The target is a DUF4242 domain-containing protein.

Target sequence: MSSTFYIVHHEFKAGKAEKWWETAYAAMAPGGGWDDAVVANKEKGFYNHSANAVTKNGPVYCFWEVKEGISAEEFQEFIDGPSGPGFGQDALMNICKPIDTALMNGQTPYPPVFS

Starting binder sequence: PSERELRRKAREARAILQQMAGLMRADGDRDSERQLHEQRGRIRALAADLPTPEARRRLRRHFGVVRFRNQALAVSSGPEVAALHARLREVTSS

Here is the predicted structure of the unmutated complex.
């Protein structure tokens, strides 16, 4: 049984980056709830392995792992939804690309957290 | 925290979320109002399953999720909402 890894490209919508970063920093601060959200999302089958900001105005590239049985459409809905990285601010345009591990001889970009 | 303490925290959190929902309704932000009422309902549902260890863990987890989900409102919706969110953090963190 195997999970699917995704690379997610986030573009900021015009004028939205500053408030998004303010929200993200508050969420990551102690008591901001980030750790609880990570656990809740993992229980639903979604796990972020990394977030990689290129500039203050984007893009941000994230690696996600999605539990077997969850479709690409379901993952897109999660990423675009209020539990995803956009915080419900309508700040991001999100492009989700599944990683073809067969092309990489079975190598995953991170150790799987789903089994 | 004891079952009694968690029930008190749940009641206080639900009251704060109701106040936030009222401010969102007054601002015409129907999506945020709806999400706040959903958060309130889940707190009530989880509290009804106390004192089981599973319900305690899930309620405390949900308190953190509620703080996380409302960070955008705290940043963007003015000082009254920010103050309510700060109170929510105090009640739900421990």
């Amino acid at each position: 049984m195997s999970s699917t890894f995704y690379i997610v490209h986030h573009e900021f919508k015009a004028g939205k980056a500053e408030k998004w970063w303010e929200t993200a920093y508050a969420a990551m601060a102690p008591g901001g709830g980030w750790d609880d959200a990570v656990v809740a999302n993992k229980e639903k089958g979604f796990y972020n392995h990394s977030a990689n900001a290129v500039t203050k105005n984007g893009p941000v590239y994230c690696f996600w792992e999605v539990k077997e049985g969850i479709s690409a459409e379901e993952f897109q809905e999660f990423i675009d939804g209020p539990s995803g990285p956009g915080f419900g601010q309508d700040a991001l345009m999100n492009i989700c690309k599944p990683i073809d591990t067969a092309l990489m001889n079975g190598q995953t970009p991170y150790p799987p957290v789903f089994s | 925290p004891s079952e009694r303490e968690l029930r008190r925290k749940a009641r206080e959190a639900r009251a704060i979320l109701q106040q936030m929902a009222g401010l969102m309704r007054a601002d015409g932000d129907r999506d945020s109002e709806r999400q706040l009422h959903e958060q309130r309902g889940r707190i009530r549902a989880l509290a009804a399953d106390l004192p089981t260890p599973e319900a305690r863990r899930r309620l405390r987890r949900h308190f953190g999720v509620v703080r996380f989900r409302n960070q955008a409102l705290a940043v963007s919706s003015g000082p009254e909402v920010a103050a309510l969110h700060a109170r929510l953090r105090e009640v739900t963190s421990s």

All structures and outcomes described here are computed predictions, not experimental measurements.

In round one, the Val65Tyr swap is predicted to leave the binder far less able to bind the target. Val65, on the binder's third helix, rests against target Asp36, whereas the tyrosine variant has no reliable bound arrangement. The site may lack room for a large aromatic ring, and the starting design remains the parent sequence.

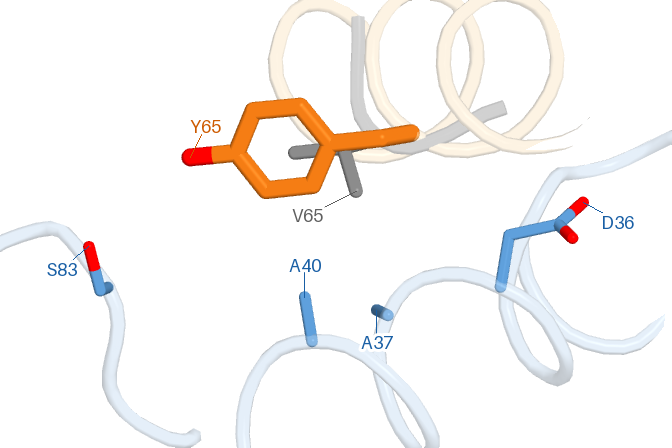
Val65Tyr is shown with the old side chain in gray, the new one in orange, and target Asp36, Ala37, Ala40 and Ser83 in blue. Throughout, dashed lines are the polar contacts of just the one model drawn; some don't hold up in repeat predictions, and the text doesn't count them.

Round two makes the change Arg61Ala+Phe68Tyr, and predicted binding declines steeply. In the parent sequence, Arg61 lies against target Asp36 and Val39 and forms a salt bridge with the aspartate, while Phe68 nestles among target Ala27, Gly33, Trp34, Ala37 and Phe87. The variant cannot be placed with confidence. Losing the charge pair or burying a hydroxyl could each be responsible.

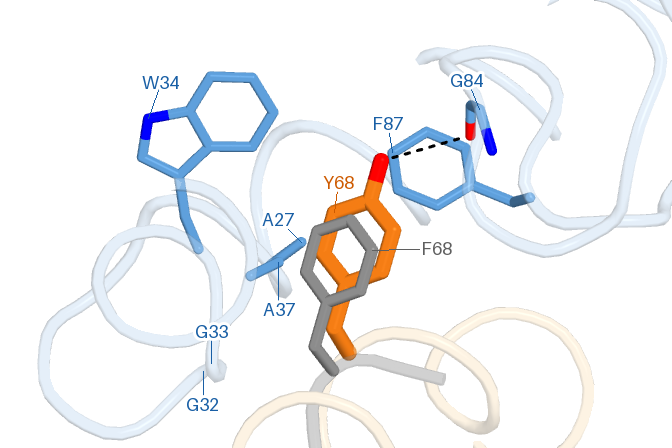
Phe68Tyr is shown among target Ala27, Trp34, Ala37 and Phe87.

The Arg61Trp+Gly64Gln form in round three is expected to grip the target far less tightly. Tryptophan cannot reproduce the salt bridge of binder Arg61, and glutamine adds bulk where binder Gly64 just grazes target Gly33 and Asp36. No dependable complex emerges to show which matters more.

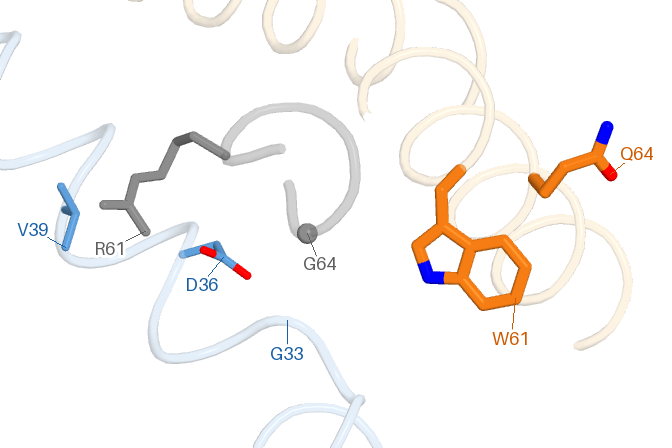
Arg61Trp+Gly64Gln is overlaid on the parent's pose beside target Gly33, Asp36 and Val39.

Arg61Glu+Ala72Leu, applied in round four, yields a much looser binder in the prediction. Glutamate puts a negative charge where arginine pairs with target Asp36, and leucine enlarges a small residue that touches target Gln89. Repulsion and crowding are both plausible, though the new contacts are uncertain.

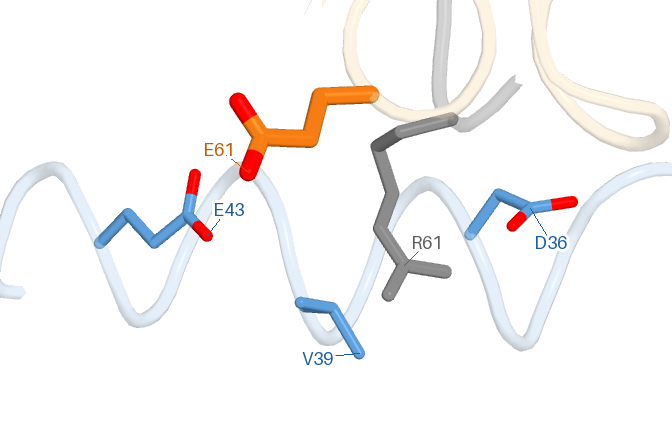
Arg61Glu is overlaid on the parent's pose near target Asp36, Val39 and Glu43.

In round five, Ser76Glu is predicted to leave the binder better able to bind. Ser76, on the third helix, only brushes target Lys19 and Gln89. Glutamate lies against Gln89 and hydrogen bonds to it, so its longer reach probably explains the gain, even though binder Arg89 loses contact with target Gly31. The swap enters the parent sequence.

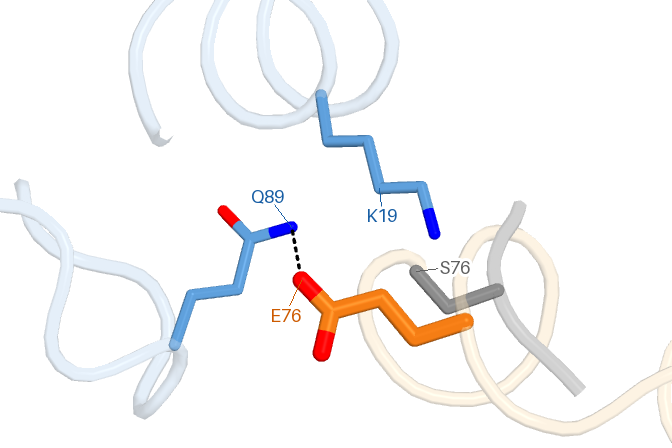
Ser76Glu is shown with target Lys19 and Gln89.

Round six introduces Arg67Val, and the outcome for modelled binding is an improvement. Binder Arg67 touches target Gly31 and hydrogen bonds to its backbone, while valine settles against Gly32. Binder Gln71 gains a hydrogen bond to the backbone of target Ala26, and binder Arg89 returns to Gly31, although binder Phe68 loses its backbone hydrogen bond with Gly32. A compact side chain may fit this glycine-rich target loop better, and Val67 is kept.

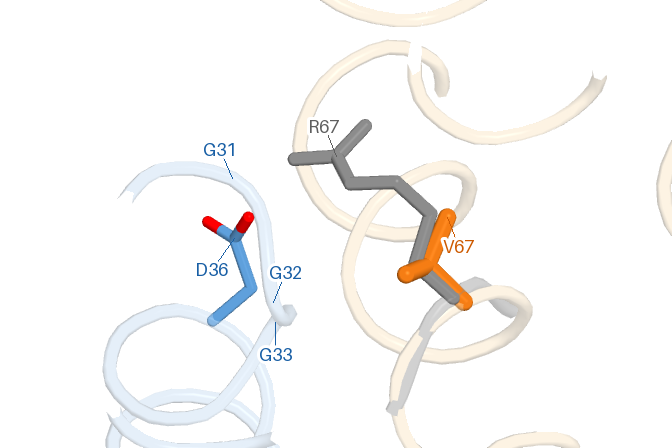
Arg67Val is shown beside target Gly31, Gly32, Gly33 and Asp36.

The Arg61Ser+Arg69Phe form in round seven has a far weaker predicted grip. Serine is probably too short to replace binder Arg61 against target Asp36 and Val39. Phenylalanine removes the positive charge of binder Arg69 from near target Lys44, but its ring cannot keep the hydrogen bond to target Ser83. The variant's placement is unresolved, and the two effects cannot be separated.

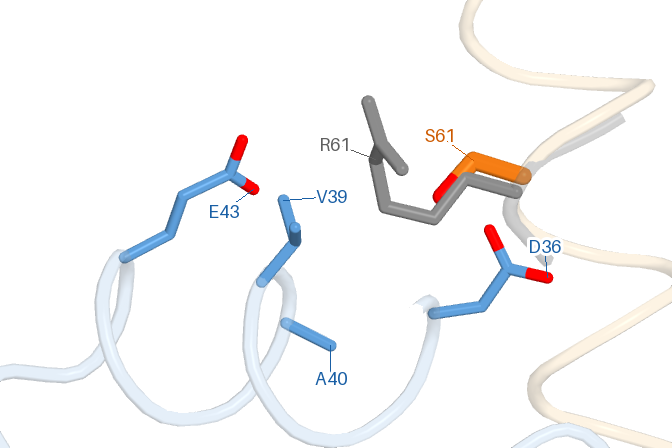
Arg61Ser is shown with target Asp36, Val39, Ala40 and Glu43.

Phe68Asn+Glu76Gln, in round eight, yields what is computed to be a much looser binder. Small, polar asparagine seems ill suited to the nonpolar pocket around binder Phe68. Glutamine could in principle keep the hydrogen bond to target Gln89, but there is no trustworthy structure in which to check.

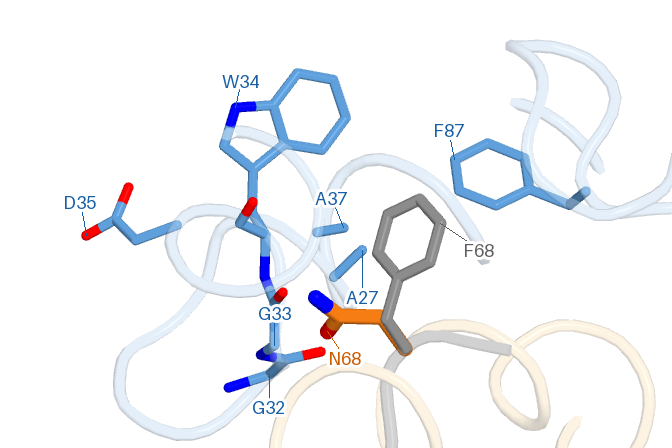
Phe68Asn is overlaid on the parent's pose among target Ala27, Trp34, Ala37 and Phe87.

Round nine's Phe68Met+Glu76Leu variant is expected to be far less able to bind. Methionine is nonpolar but lacks the flat ring that meets target Trp34 and Phe87, and leucine's side chain cannot hydrogen bond to target Gln89. Either loss might explain why the variant finds no settled position.

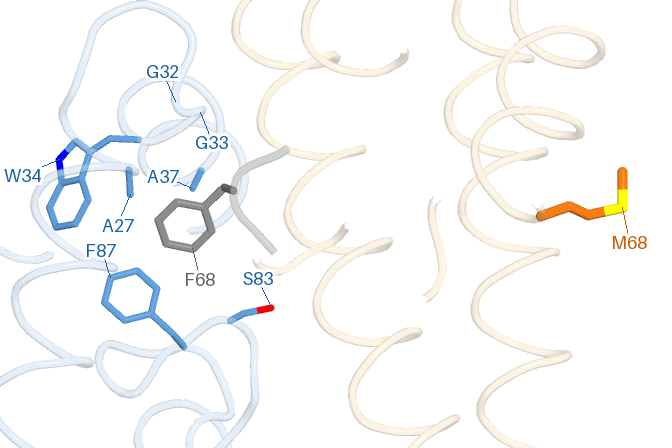
Phe68Met is overlaid on the parent's pose among target Ala27, Trp34, Ser83 and Phe87.

Round ten makes the single swap Gly64Arg, and predicted binding falls sharply. Binder Gly64 makes only glancing contact with target Gly33 and Asp36, and the arginine variant gives no convincing complex. Having no side chain may be what lets the helix approach closely here, so a light contact need not mean spare room.

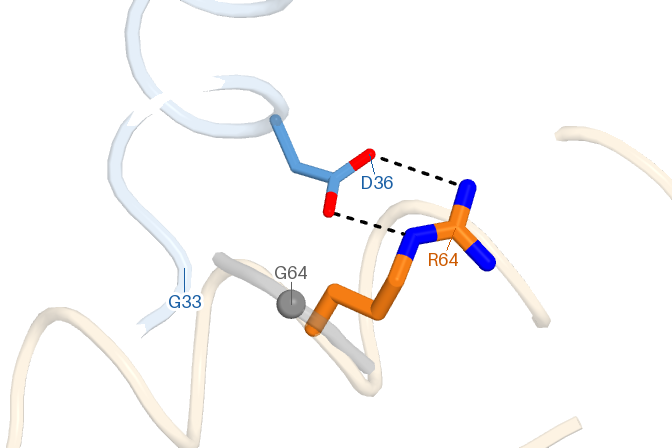
Gly64Arg is shown beside target Gly33 and Asp36.

The Arg61Lys+Glu76Asp form in round eleven is modelled as gripping much less tightly. Both swaps preserve charge, yet the binder's position becomes uncertain. Lysine may not cover target Asp36 and Val39 as arginine does, or aspartate may fall short of target Gln89. Shape and reach appear to matter at one position at least.

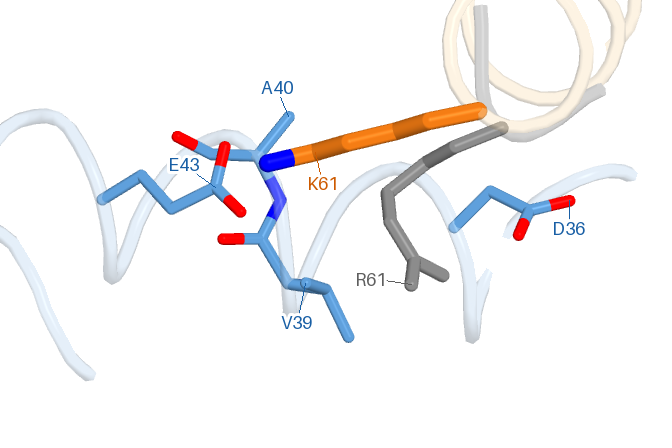
Arg61Lys is overlaid on the parent's pose near target Asp36, Val39 and Glu43.

Val67Tyr+Glu76Leu, applied in round twelve, yields a far looser predicted binder. A bulky ring replaces the valine against target Gly32, and leucine again removes the polar partner of target Gln89. With no reliable view of the new contacts, either swap could be the cause.

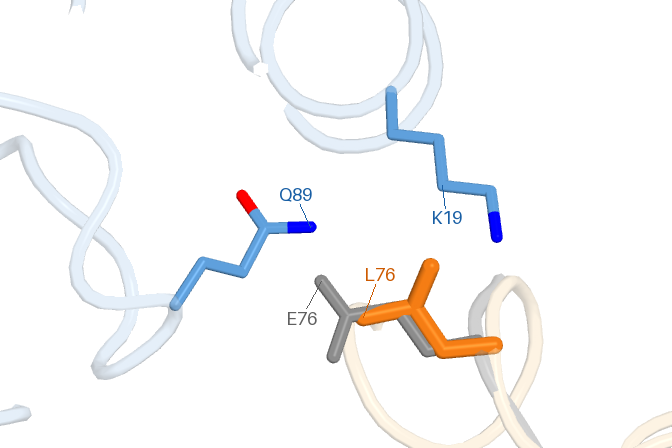
Glu76Leu is overlaid on the parent's pose beside target Lys19 and Gln89.

In round thirteen, Arg61Leu+Val67His is predicted to leave the binder much less able to bind. Leucine offers neither arginine's length nor its charge beside target Asp36 and Val39, while histidine is larger and more polar than the valine at target Gly32. Where the new side chains would sit is unclear.

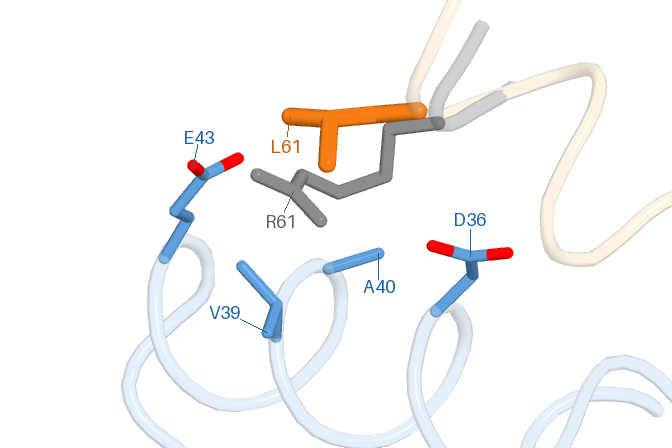
Arg61Leu is overlaid on the parent's pose near target Asp36, Val39 and Glu43.

Round fourteen brings Ala15Glu+Arg89Val, and the computed outcome is a large decline in binding. Binder position 15, on the first helix, has no lasting target contact before or after. On the fourth helix, valine touches target Gly31 as Arg89 does, and binder Glu76 even gains contact with target Lys19. The contacts do not explain this result, and the parent sequence stands.

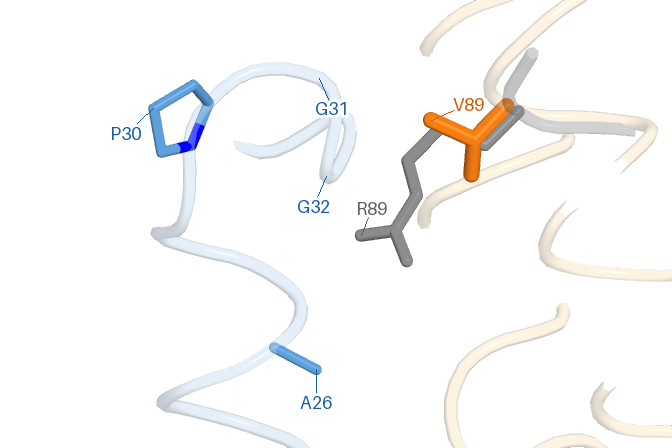
Arg89Val is shown with target Ala26, Pro30, Gly31 and Gly32.

The Gln18Leu+Arg69Glu form in round fifteen is expected to grip the target more tightly. Binder Arg69 sits near the like charge of target Lys44. Glutamate removes that pairing, still hydrogen bonds to target Ser83, and lies against both it and Pro82. Binder Gln35 also gains contact with Pro82, and binder Phe68 with Ser83. Relief of repulsion is a reasonable explanation, but binder Leu18 could contribute indirectly, although neither it nor the original glutamine steadily touches the target. Both swaps are carried forward.

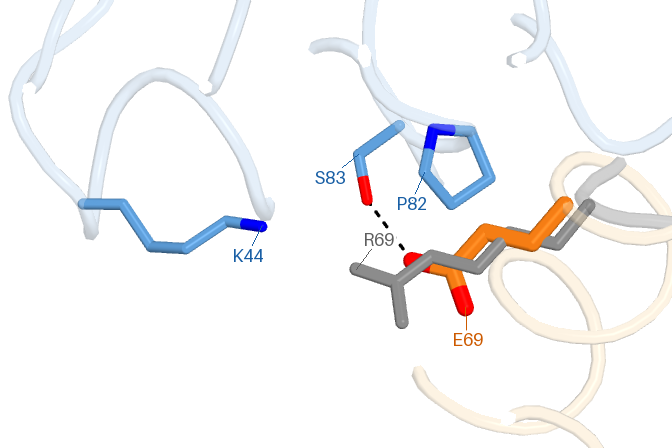
Arg69Glu is shown with target Lys44, Pro82 and Ser83.

Gln35Met+Arg57Glu, applied in round sixteen, yields a tighter binder in the prediction. On the second helix, methionine keeps glutamine's contact with target Pro82 and may suit that nonpolar ring better. Binder position 57 has no persistent target contact in either form, but nearby Arg60 gains a salt bridge with target Asp36. The credit cannot be divided, and both swaps join the parent sequence.

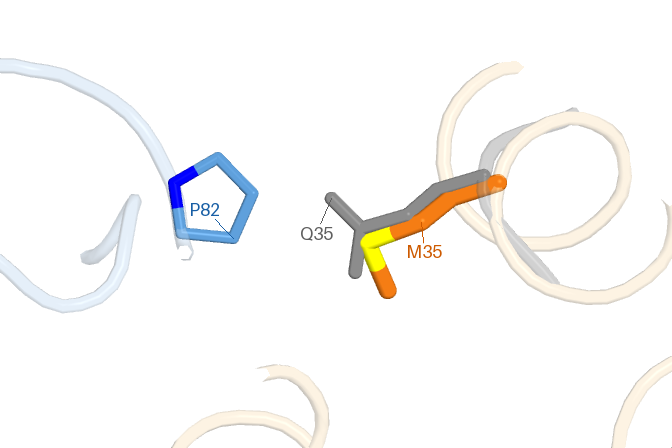
Gln35Met is shown beside target Pro82.

Round seventeen's Glu69Thr+Ala72Leu variant is predicted to be far less able to bind. Threonine may not reach target Pro82 and Ser83 as glutamate does, and leucine may crowd the spot where alanine meets target Gln89. The modelled complex is too uncertain to confirm either idea.

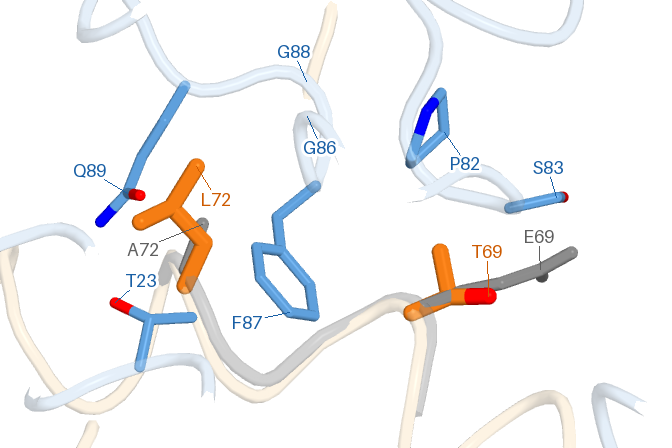
Glu69Thr+Ala72Leu is overlaid on the parent's pose near target Pro82, Ser83, Phe87 and Gln89.

Round eighteen makes the change Arg61Glu+Phe68Ile, and expected binding drops steeply. Binder Arg61 now forms a salt bridge with target Glu43 while touching Asp36 and Val39, so glutamate would face acidic neighbours. Branched isoleucine may fill the pocket at target Trp34 and Phe87 less well than phenylalanine. No credible bound arrangement results, and neither swap is kept.

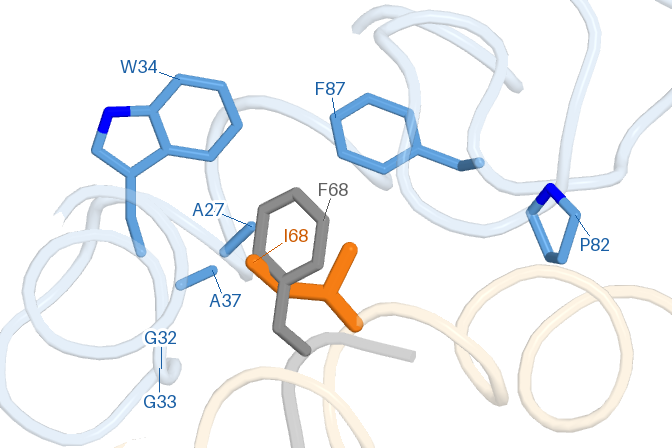
Phe68Ile is shown among target Ala27, Trp34, Ala37 and Phe87.

The best design overall comes from round sixteen and carries Gln18Leu+Gln35Met+Arg57Glu+Arg67Val+Arg69Glu+Ser76Glu. It is predicted to bind far better than the start, with a confidently modelled interface.

Final binder sequence: PSERELRRKAREARAILLQMAGLMRADGDRDSERMLHEQRGRIRALAADLPTPEARERLRRHFGVVVFENQALAVESGPEVAALHARLREVTSS

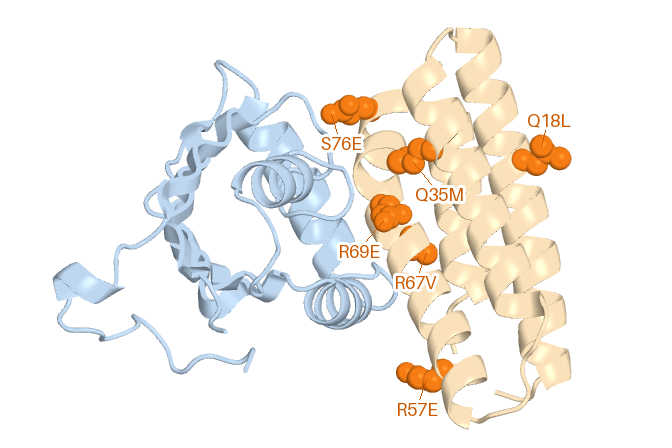
The whole final complex is shown with the target in pale blue, the binder in pale orange, and side chains that differ from the start as orange spheres.

The predictions favor a binder that meets this target mainly through its third helix, with Phe68 in the pocket lined by target Ala27, Trp34, Ala37 and Phe87. They favor long, positive side chains at binder positions 60 and 61, facing target Asp36 and Glu43. Every variant replacing Arg61 or Phe68 fares much worse, although each also carries a second swap.

Around that core, the favored design has a compact Val67 against the target's glycine-rich loop, Gln71 hydrogen bonding to the backbone of target Ala26 and Gly32, and Val75 against target Glu22 and Thr23. Glutamate suits binder position 69, beside target Ser83, and position 76, where it ultimately hydrogen bonds to target Gln89 and forms a salt bridge with Lys19. From the binder's other helices, Met35 meets target Pro82 and Arg89 meets target Gly31.

The predictions argue most directly against bulk at binder positions 64 and 65. On the weaker evidence of paired swaps, they also favor keeping Ala72 small, avoiding positive charge near target Lys44, and preserving side-chain reach as well as charge at binder positions 61 and 76.